The surface of ribosome-binding factor A, from the Parcubacteria group, that this binder covered was a stretch of beta sheet with loops along its edge and a helix on either side. The strands exposed leucines and serines, while the helices mixed nonpolar side chains with charged ones. The binder was a 63-residue minibinder that laid its first two helices across this surface.

Target sequence: MYRIEKVNSLLTEEVAKILLKELEFPRGVLVSVTHAEATPDMREAKIFISVLPFEKHPRILEILGKNIYWIQQILNKRLVMRPMPKIIFKIDSSIEEMDNLNRLLLNNDK

Starting binder sequence: SPERERRVALIMFRNIAKHLVSLGPERYEPIVRTVERYLEESPYGDELRRAFAEMIREAEAAQ

Predicted complex (target, then binder):
Amino acid sequence: MYRIEKVNSLLTEEVAKILLKELEFPRGVLVSVTHAEATPDMREAKIFISVLPFEKHPRILEILGKNIYWIQQILNKRLVMRPMPKIIFKIDSSIEEMDNLNRLLLNNDK
Amino acid sequence: SPERERRVALIMFRNIAKHLVSLGPERYEPIVRTVERYLEESPYGDELRRAFAEMIREAEAAQ
Repeated sequence: MYRIEKVNSLLTEEVAKILLKELEFPRGVLVSVTHAEATPDMREAKIFISVLPFEKHPRILEILGKNIYWIQQILNKRLVMRPMPKIIFKIDSSIEEMDNLNRLLLNNDK
Repeated sequence: SPERERRVALIMFRNIAKHLVSLGPERYEPIVRTVERYLEESPYGDELRRAFAEMIREAEAAQ
């Protein structure tokens, strides 16, 4: 029996490891998993990512989409939970919102 | 903007550093190489390189 908060934490950590260990992204492109949101019925989970440079977001989503079944396969072997959520990658807009707030509040933030 | 990317990079570097320490040495070099390639094209590359190195040391000390 899993609490949703623990599921989200496990997904965040394990997907982050998979991306860093098992995939190769274009040179000079950084990808980070920020958090995960499983649905209450545990059938799906959104995996939120950030990408730098910003213009590379569509390319990275394309790479993740092309590899989604393989990524899911690795994840299924690493975690023992029932049901196992089907993951979907999404862009995390919260980092962009924090950057906008920083600019508004601290104009001298460099 | 480059300033916006700098701020986001610092956040991402902390996340990367945390996971890098937990993955072990065989994955360490490819990830560091990817970060270095990003830094080569950044107008803040020297500053960000120093920040990343410090985050790695902090993550290692926390283990």

All the structures and effects described here were computed by a structure prediction model rather than measured, and real binding may differ. Each trial was compared with the baseline, meaning the best design up to that point.

Trial 1 made the replacements R4E/R7E/V8E on the binder's first helix, and the calculation strongly disfavored them. In the starting design, binder R4 and R7 formed salt bridges with target E96 and D99, respectively, and binder V8 sat against target L52, F54 and I95. The variant could not be placed reliably on the target. Glutamates would have faced acidic residues and brought a charge into a nonpolar patch, both plausible penalties, though their shares could not be separated.

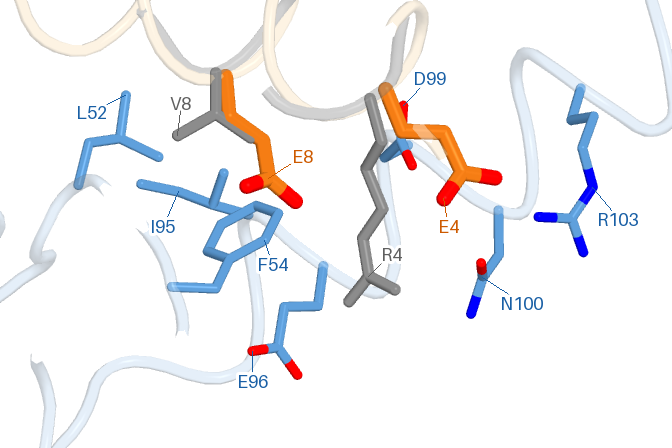
V8E and R4E overlaid on the earlier pose near target L52, F54, I95, E96 and D99, with old side chains in gray, new ones in orange and target residues in blue. In every panel, a dashed line is a polar contact in that particular model; the text goes by what most predictions agree on, which may be fewer bonds.

In trial 2, Y38R on the second helix had a large negative predicted effect. The binder's tyrosine had rested on target G28, L30, L52 and P53, and with arginine the model found no dependable binding position. A broad aromatic ring probably suited these uncharged residues much better than a flexible chain ending in a charge.

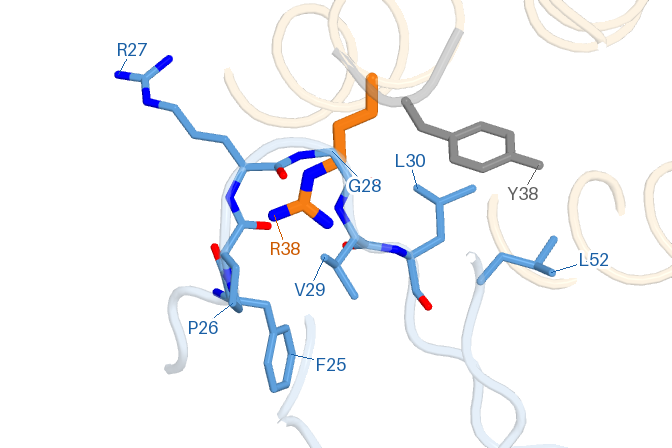
Y38R overlaid on the earlier pose, beside target G28, L30 and L52.

R4L, in trial 3, was favored by the calculation. Leucine near the start of the binder's first helix gave up the salt bridge to target E96, but stayed against F54, E96 and D99 and also reached I95. The salt bridge was evidently dispensable. The gain may have come from taking a long, charged side chain out of a partly nonpolar site, and need not have depended on the added contact. R4L was carried into the baseline.

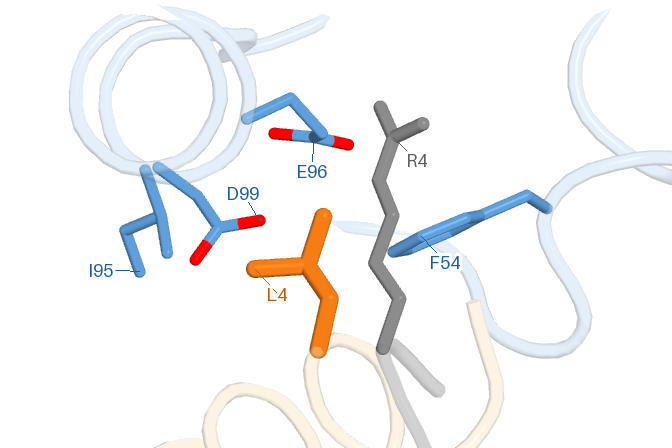
R4L among target F54, I95, E96 and D99.

Trial 4 combined L4R/E5R/F13L, and the predicted effect was strongly negative. Besides restoring the arginine, this removed binder E5, which had lain against target L52, P53 and F54 and hydrogen-bonded to the F54 backbone. It also took away the ring of binder F13, which had touched target L30. No convincing complex emerged. The reversal at position 4 presumably cost something, but the other two replacements could not be judged individually.

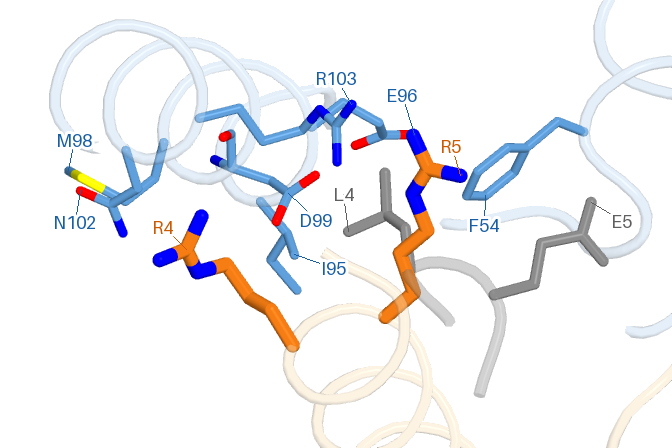
E5R and L4R overlaid on the earlier pose, near target F54, I95, E96 and D99.

The calculation heavily disfavored A9V in trial 5. This alanine on the binder's first helix had only grazed target L52, yet the valine variant had no well-defined position on the target. So slight a contact did not explain the result. One possibility is that the branched side chain needed room that was not there, and valine is also a poorer helix former than alanine.

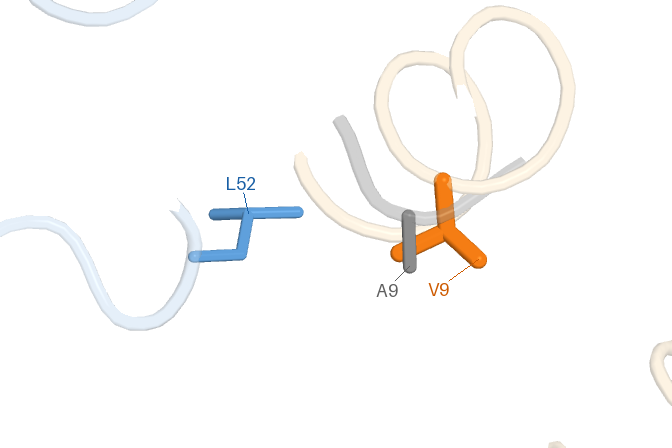
A9V next to target L52.

Trial 6 shortened a side chain with E5D, and its predicted effect was negative. Aspartate still touched target L52 but lost P53, F54 and the hydrogen bond to the F54 backbone. Nearby, binder L4 came away from target F54 and I95, and binder V8 from F54. Since the charge was unchanged, the glutamate's extra reach appeared to be what held this end of the helix in place.

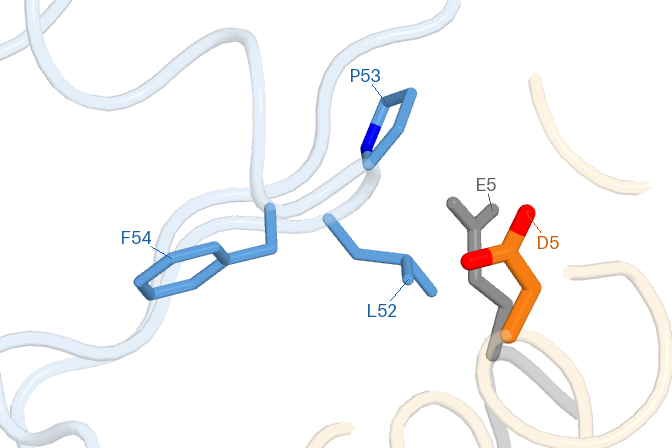
E5D beside target L52, P53 and F54.

M12E, the replacement in trial 7, was strongly disfavored. From the middle of the binder's first helix, methionine had stretched across the target's sheet, touching L30, V31, S32, S50 and L52. With glutamate, the model could not settle on a bound arrangement. Burying a carboxylate at the center of the interface would strip it of water without offering a positive partner, which was the likely problem.

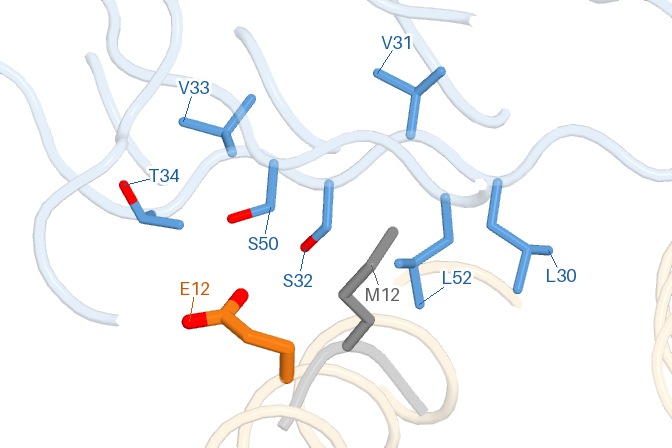
M12E overlaid on the earlier pose, over target L30, V31, S32, S50 and L52.

Trial 8 introduced T34N on the second helix, with a large positive predicted effect. The binder's threonine had simply leaned on target G28. Asparagine hydrogen-bonded to the backbone of target P26, G28 and V29 and fitted against R27, G28 and L30. Loops often leave backbone groups unpaired, and a short amide that both donates and accepts hydrogen bonds seemed well matched to this one. T34N joined R4L in the baseline.

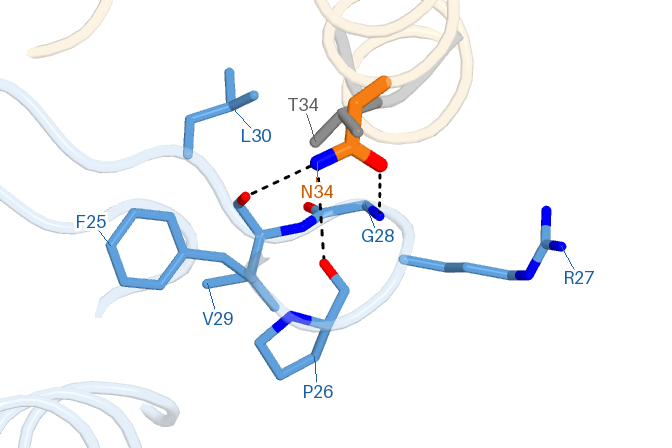
T34N along the target segment from F25 to L30.

For E5R/N15R/H19L in trial 9, the predicted effect was strongly negative. Binder R5 gained a salt bridge to target E55 but lost L52, P53 and the hydrogen bond to the F54 backbone, while binder R15 settled against target T34. Binder L19 kept contact with target A16 and L20 but could not make the histidine's hydrogen bond to E13. The salt bridge from binder K18 to target E13 also disappeared, as did the bond from binder N34 to target P26. The new contacts apparently did not make up for these scattered losses, though no single replacement could be blamed.

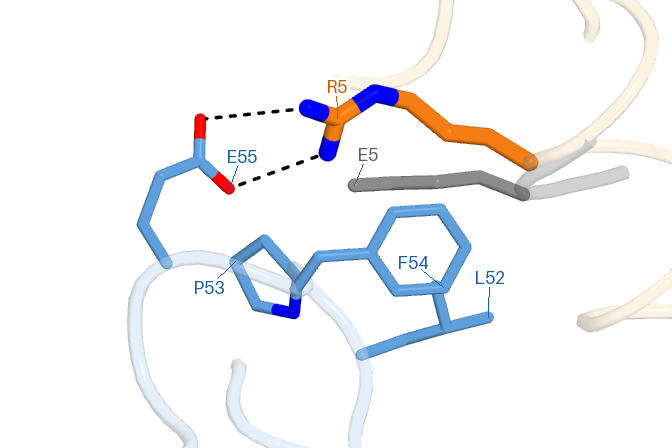
E5R with target L52, P53, F54 and E55.

Trial 10 brought in L4S/M12I/H19F, which the calculation disfavored. Binder S4 kept target F54 and hydrogen-bonded to D99. Binder I12 still met target S32, S50 and L52 but no longer reached L30, V31 or V51. Binder F19 lay against target K17 and L20 with no bond to E13, and binder K18 again lost its salt bridge. Reduced coverage of the sheet and the loss of polar partners for E13 were both reasonable explanations, which this combination could not distinguish.

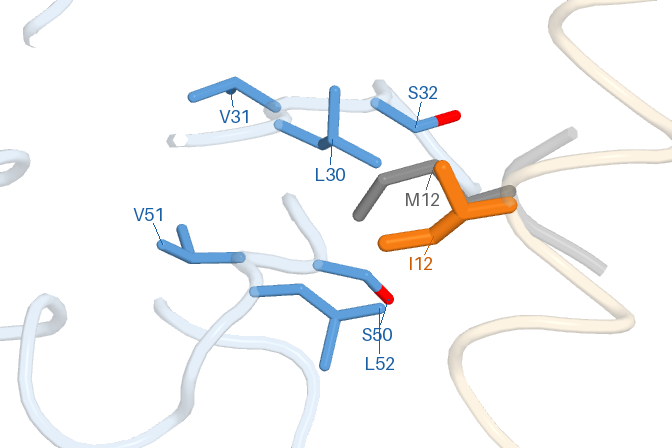
M12I over target L30, V31, S32, S50, V51 and L52.

In trial 11, N34Y was disfavored by a wide margin. The binder's tyrosine reached target L20, F25 and L30 and hydrogen-bonded to the V31 backbone, but the asparagine's bonds to P26, G28 and V29 were gone. Farther away, binder E5 lost its bond to target F54, and binder K18 its salt bridge to target E13. The bulky ring may have shifted the whole binder while leaving the loop backbone unpaired.

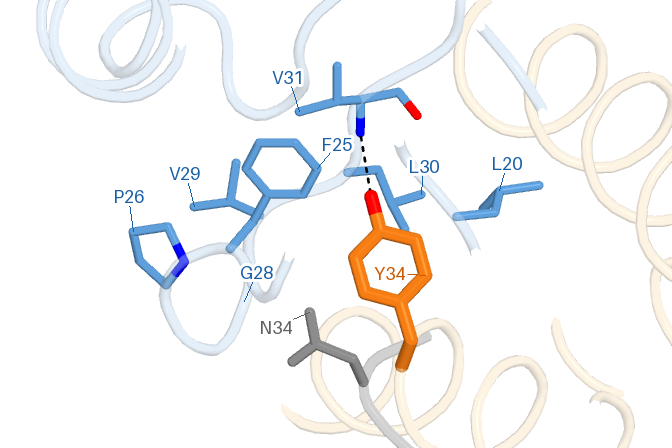
N34Y near target L20, F25, G28, L30 and V31.

Y38H followed in trial 12, and its predicted effect was large and negative. Binder Y38 had covered target L30, L52 and P53, whereas the histidine variant could not be docked with any certainty. Together with the arginine result, this suggested that the site needed a large, mostly nonpolar face, which histidine's smaller and more polar ring did not supply.

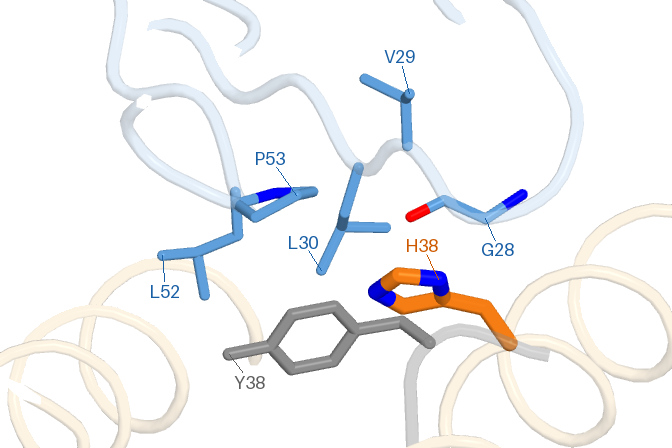
Y38H beside target G28, L30, L52 and P53.

Trial 13 tested L4G, and the calculation was essentially indifferent. Binder L4 had lain against target F54, I95, E96 and D99, while glycine only brushed that patch. Losing the side chain at so little cost suggested that R4L had helped mainly by removing arginine, although the two comparisons were made in different backgrounds. The baseline kept leucine.

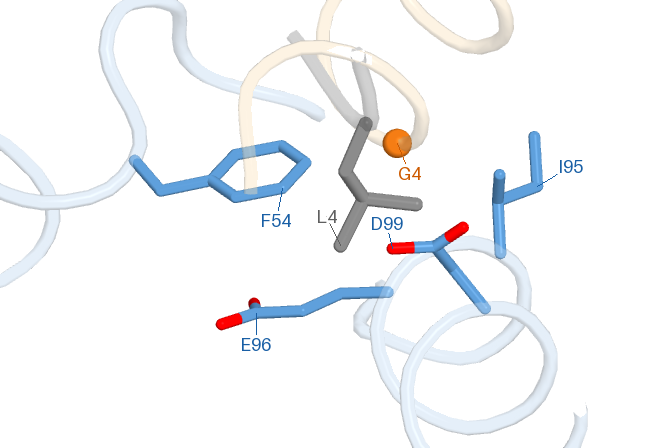
L4G facing target F54, I95, E96 and D99.

The predicted effect of R37M, in trial 14, was about neutral. On the binder's second helix, R37 had sat against target R27, putting two positive charges close together. Methionine preserved the contact without the charge, so relieving that repulsion did not seem enough on its own, perhaps because water already screened it. The replacement was not carried forward.

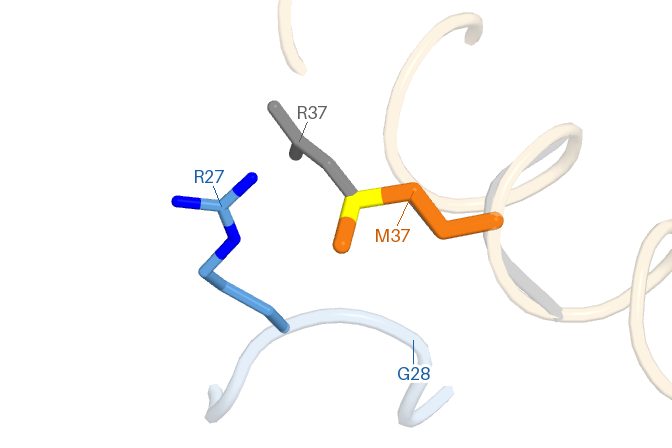
R37M next to target R27 and G28.

Trial 15 made the binder replacements L20A/P30E/R37A, and the calculation favored them. Neither position 20 on the first helix nor position 30 on the second had been in steady contact with the target. Now binder A20 lightly touched target L20, and binder E30 came near the like charge of target E24. Binder A37 still met target R27, which gained a salt bridge with binder E40, while contacts with target V51 and K21 were lost by binder M12 and R27, respectively. A small residue at 37 may have cleared the way for the bridge, and removing proline may have steadied the helix, but neither idea was tested alone. All three replacements entered the baseline.

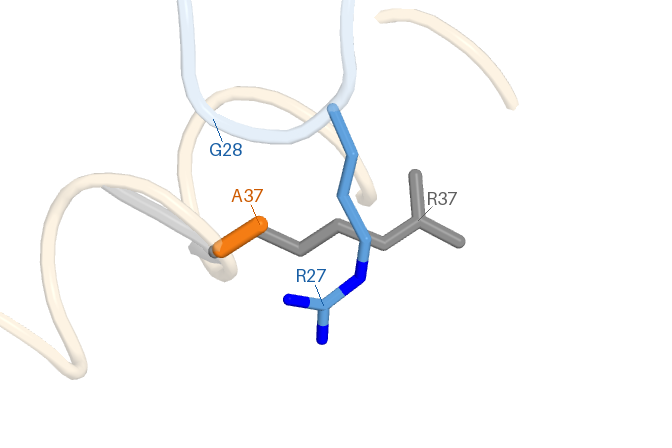
R37A next to target R27 and G28.

With I11M in trial 16, the prediction was little changed. Isoleucine on the binder's first helix had only skimmed target I95, and methionine made fuller contact with it. Elsewhere, gains such as binder M12 reaching target V51 came with losses such as binder V35 leaving target L30. These shifts may have cancelled out, and the baseline retained isoleucine.

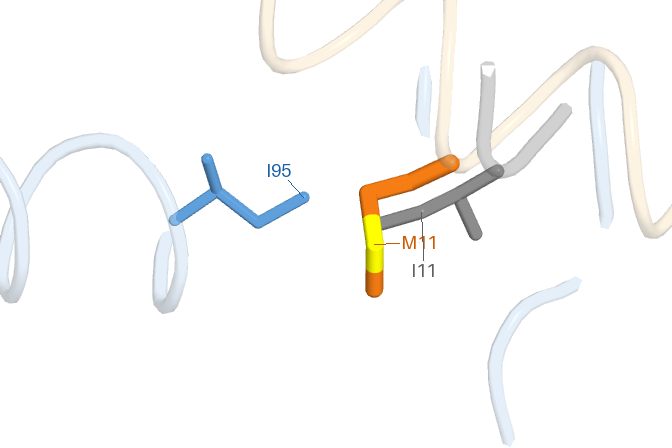
I11M beside target I95.

Trial 17 made the replacement I31A on the second helix, and the predicted effect was negative. Binder I31 had pressed against target L20, while alanine made no lasting contact. Binder R27 also lost its hydrogen bonds to the backbone of target L20 and L23, and a few new contacts elsewhere did not compensate. The isoleucine probably both covered the target's leucine and helped to position the nearby arginine.

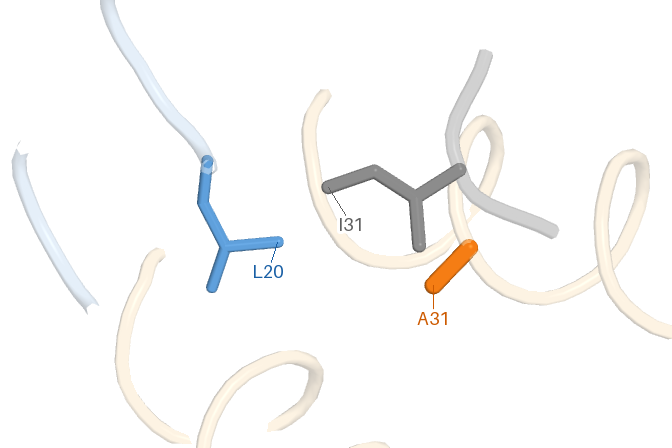
I31A beside target L20.

The best design overall was the one from trial 15, carrying R4L/L20A/P30E/T34N/R37A. The calculation strongly favored it over the starting design and predicted its interface with confidence.

Final binder sequence: SPELERRVALIMFRNIAKHAVSLGPERYEEIVRNVEAYLEESPYGDELRRAFAEMIREAEAAQ

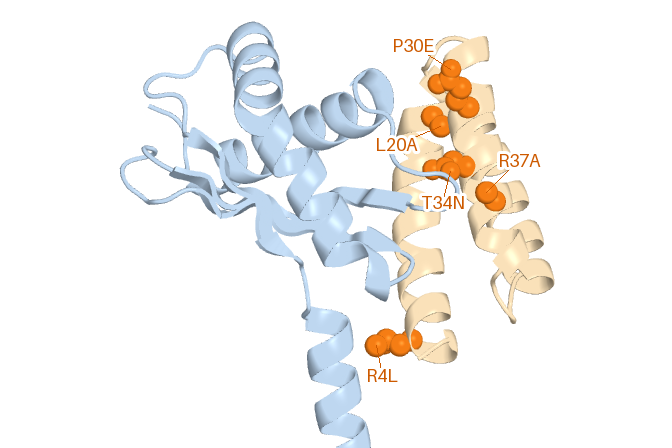
The whole final complex, with the target in pale blue, the binder in pale orange and the side chains changed by R4L/L20A/P30E/T34N/R37A as orange spheres.

Against this target, the predictions favored a binder that covered the nonpolar patch around target L30 and L52 with a long, uncharged methionine at position 12 and a broad tyrosine ring at 38. They preferred the small alanine at binder position 9, and the bulk of isoleucine at 31 against target L20. Around this core, they favored side chains of the proper length to bond with the target's backbone: asparagine at 34 for the loop around G28, and glutamate at 5 for F54. Keeping binder V8 nonpolar, R7 paired with target D99, and K18 and H19 paired with target E13 was also consistent with the predictions, though that evidence came only from combined replacements.

Binder positions 4, 11 and 37 allowed more freedom, with leucine or glycine serving at 4 and arginine less suitable there. The changes that the predictions argued against were a charge at 12 or 38, extra bulk at 9, a large ring at 34, smaller side chains at 5, 31 or 38, and a cluster of acidic residues facing target E96 and D99.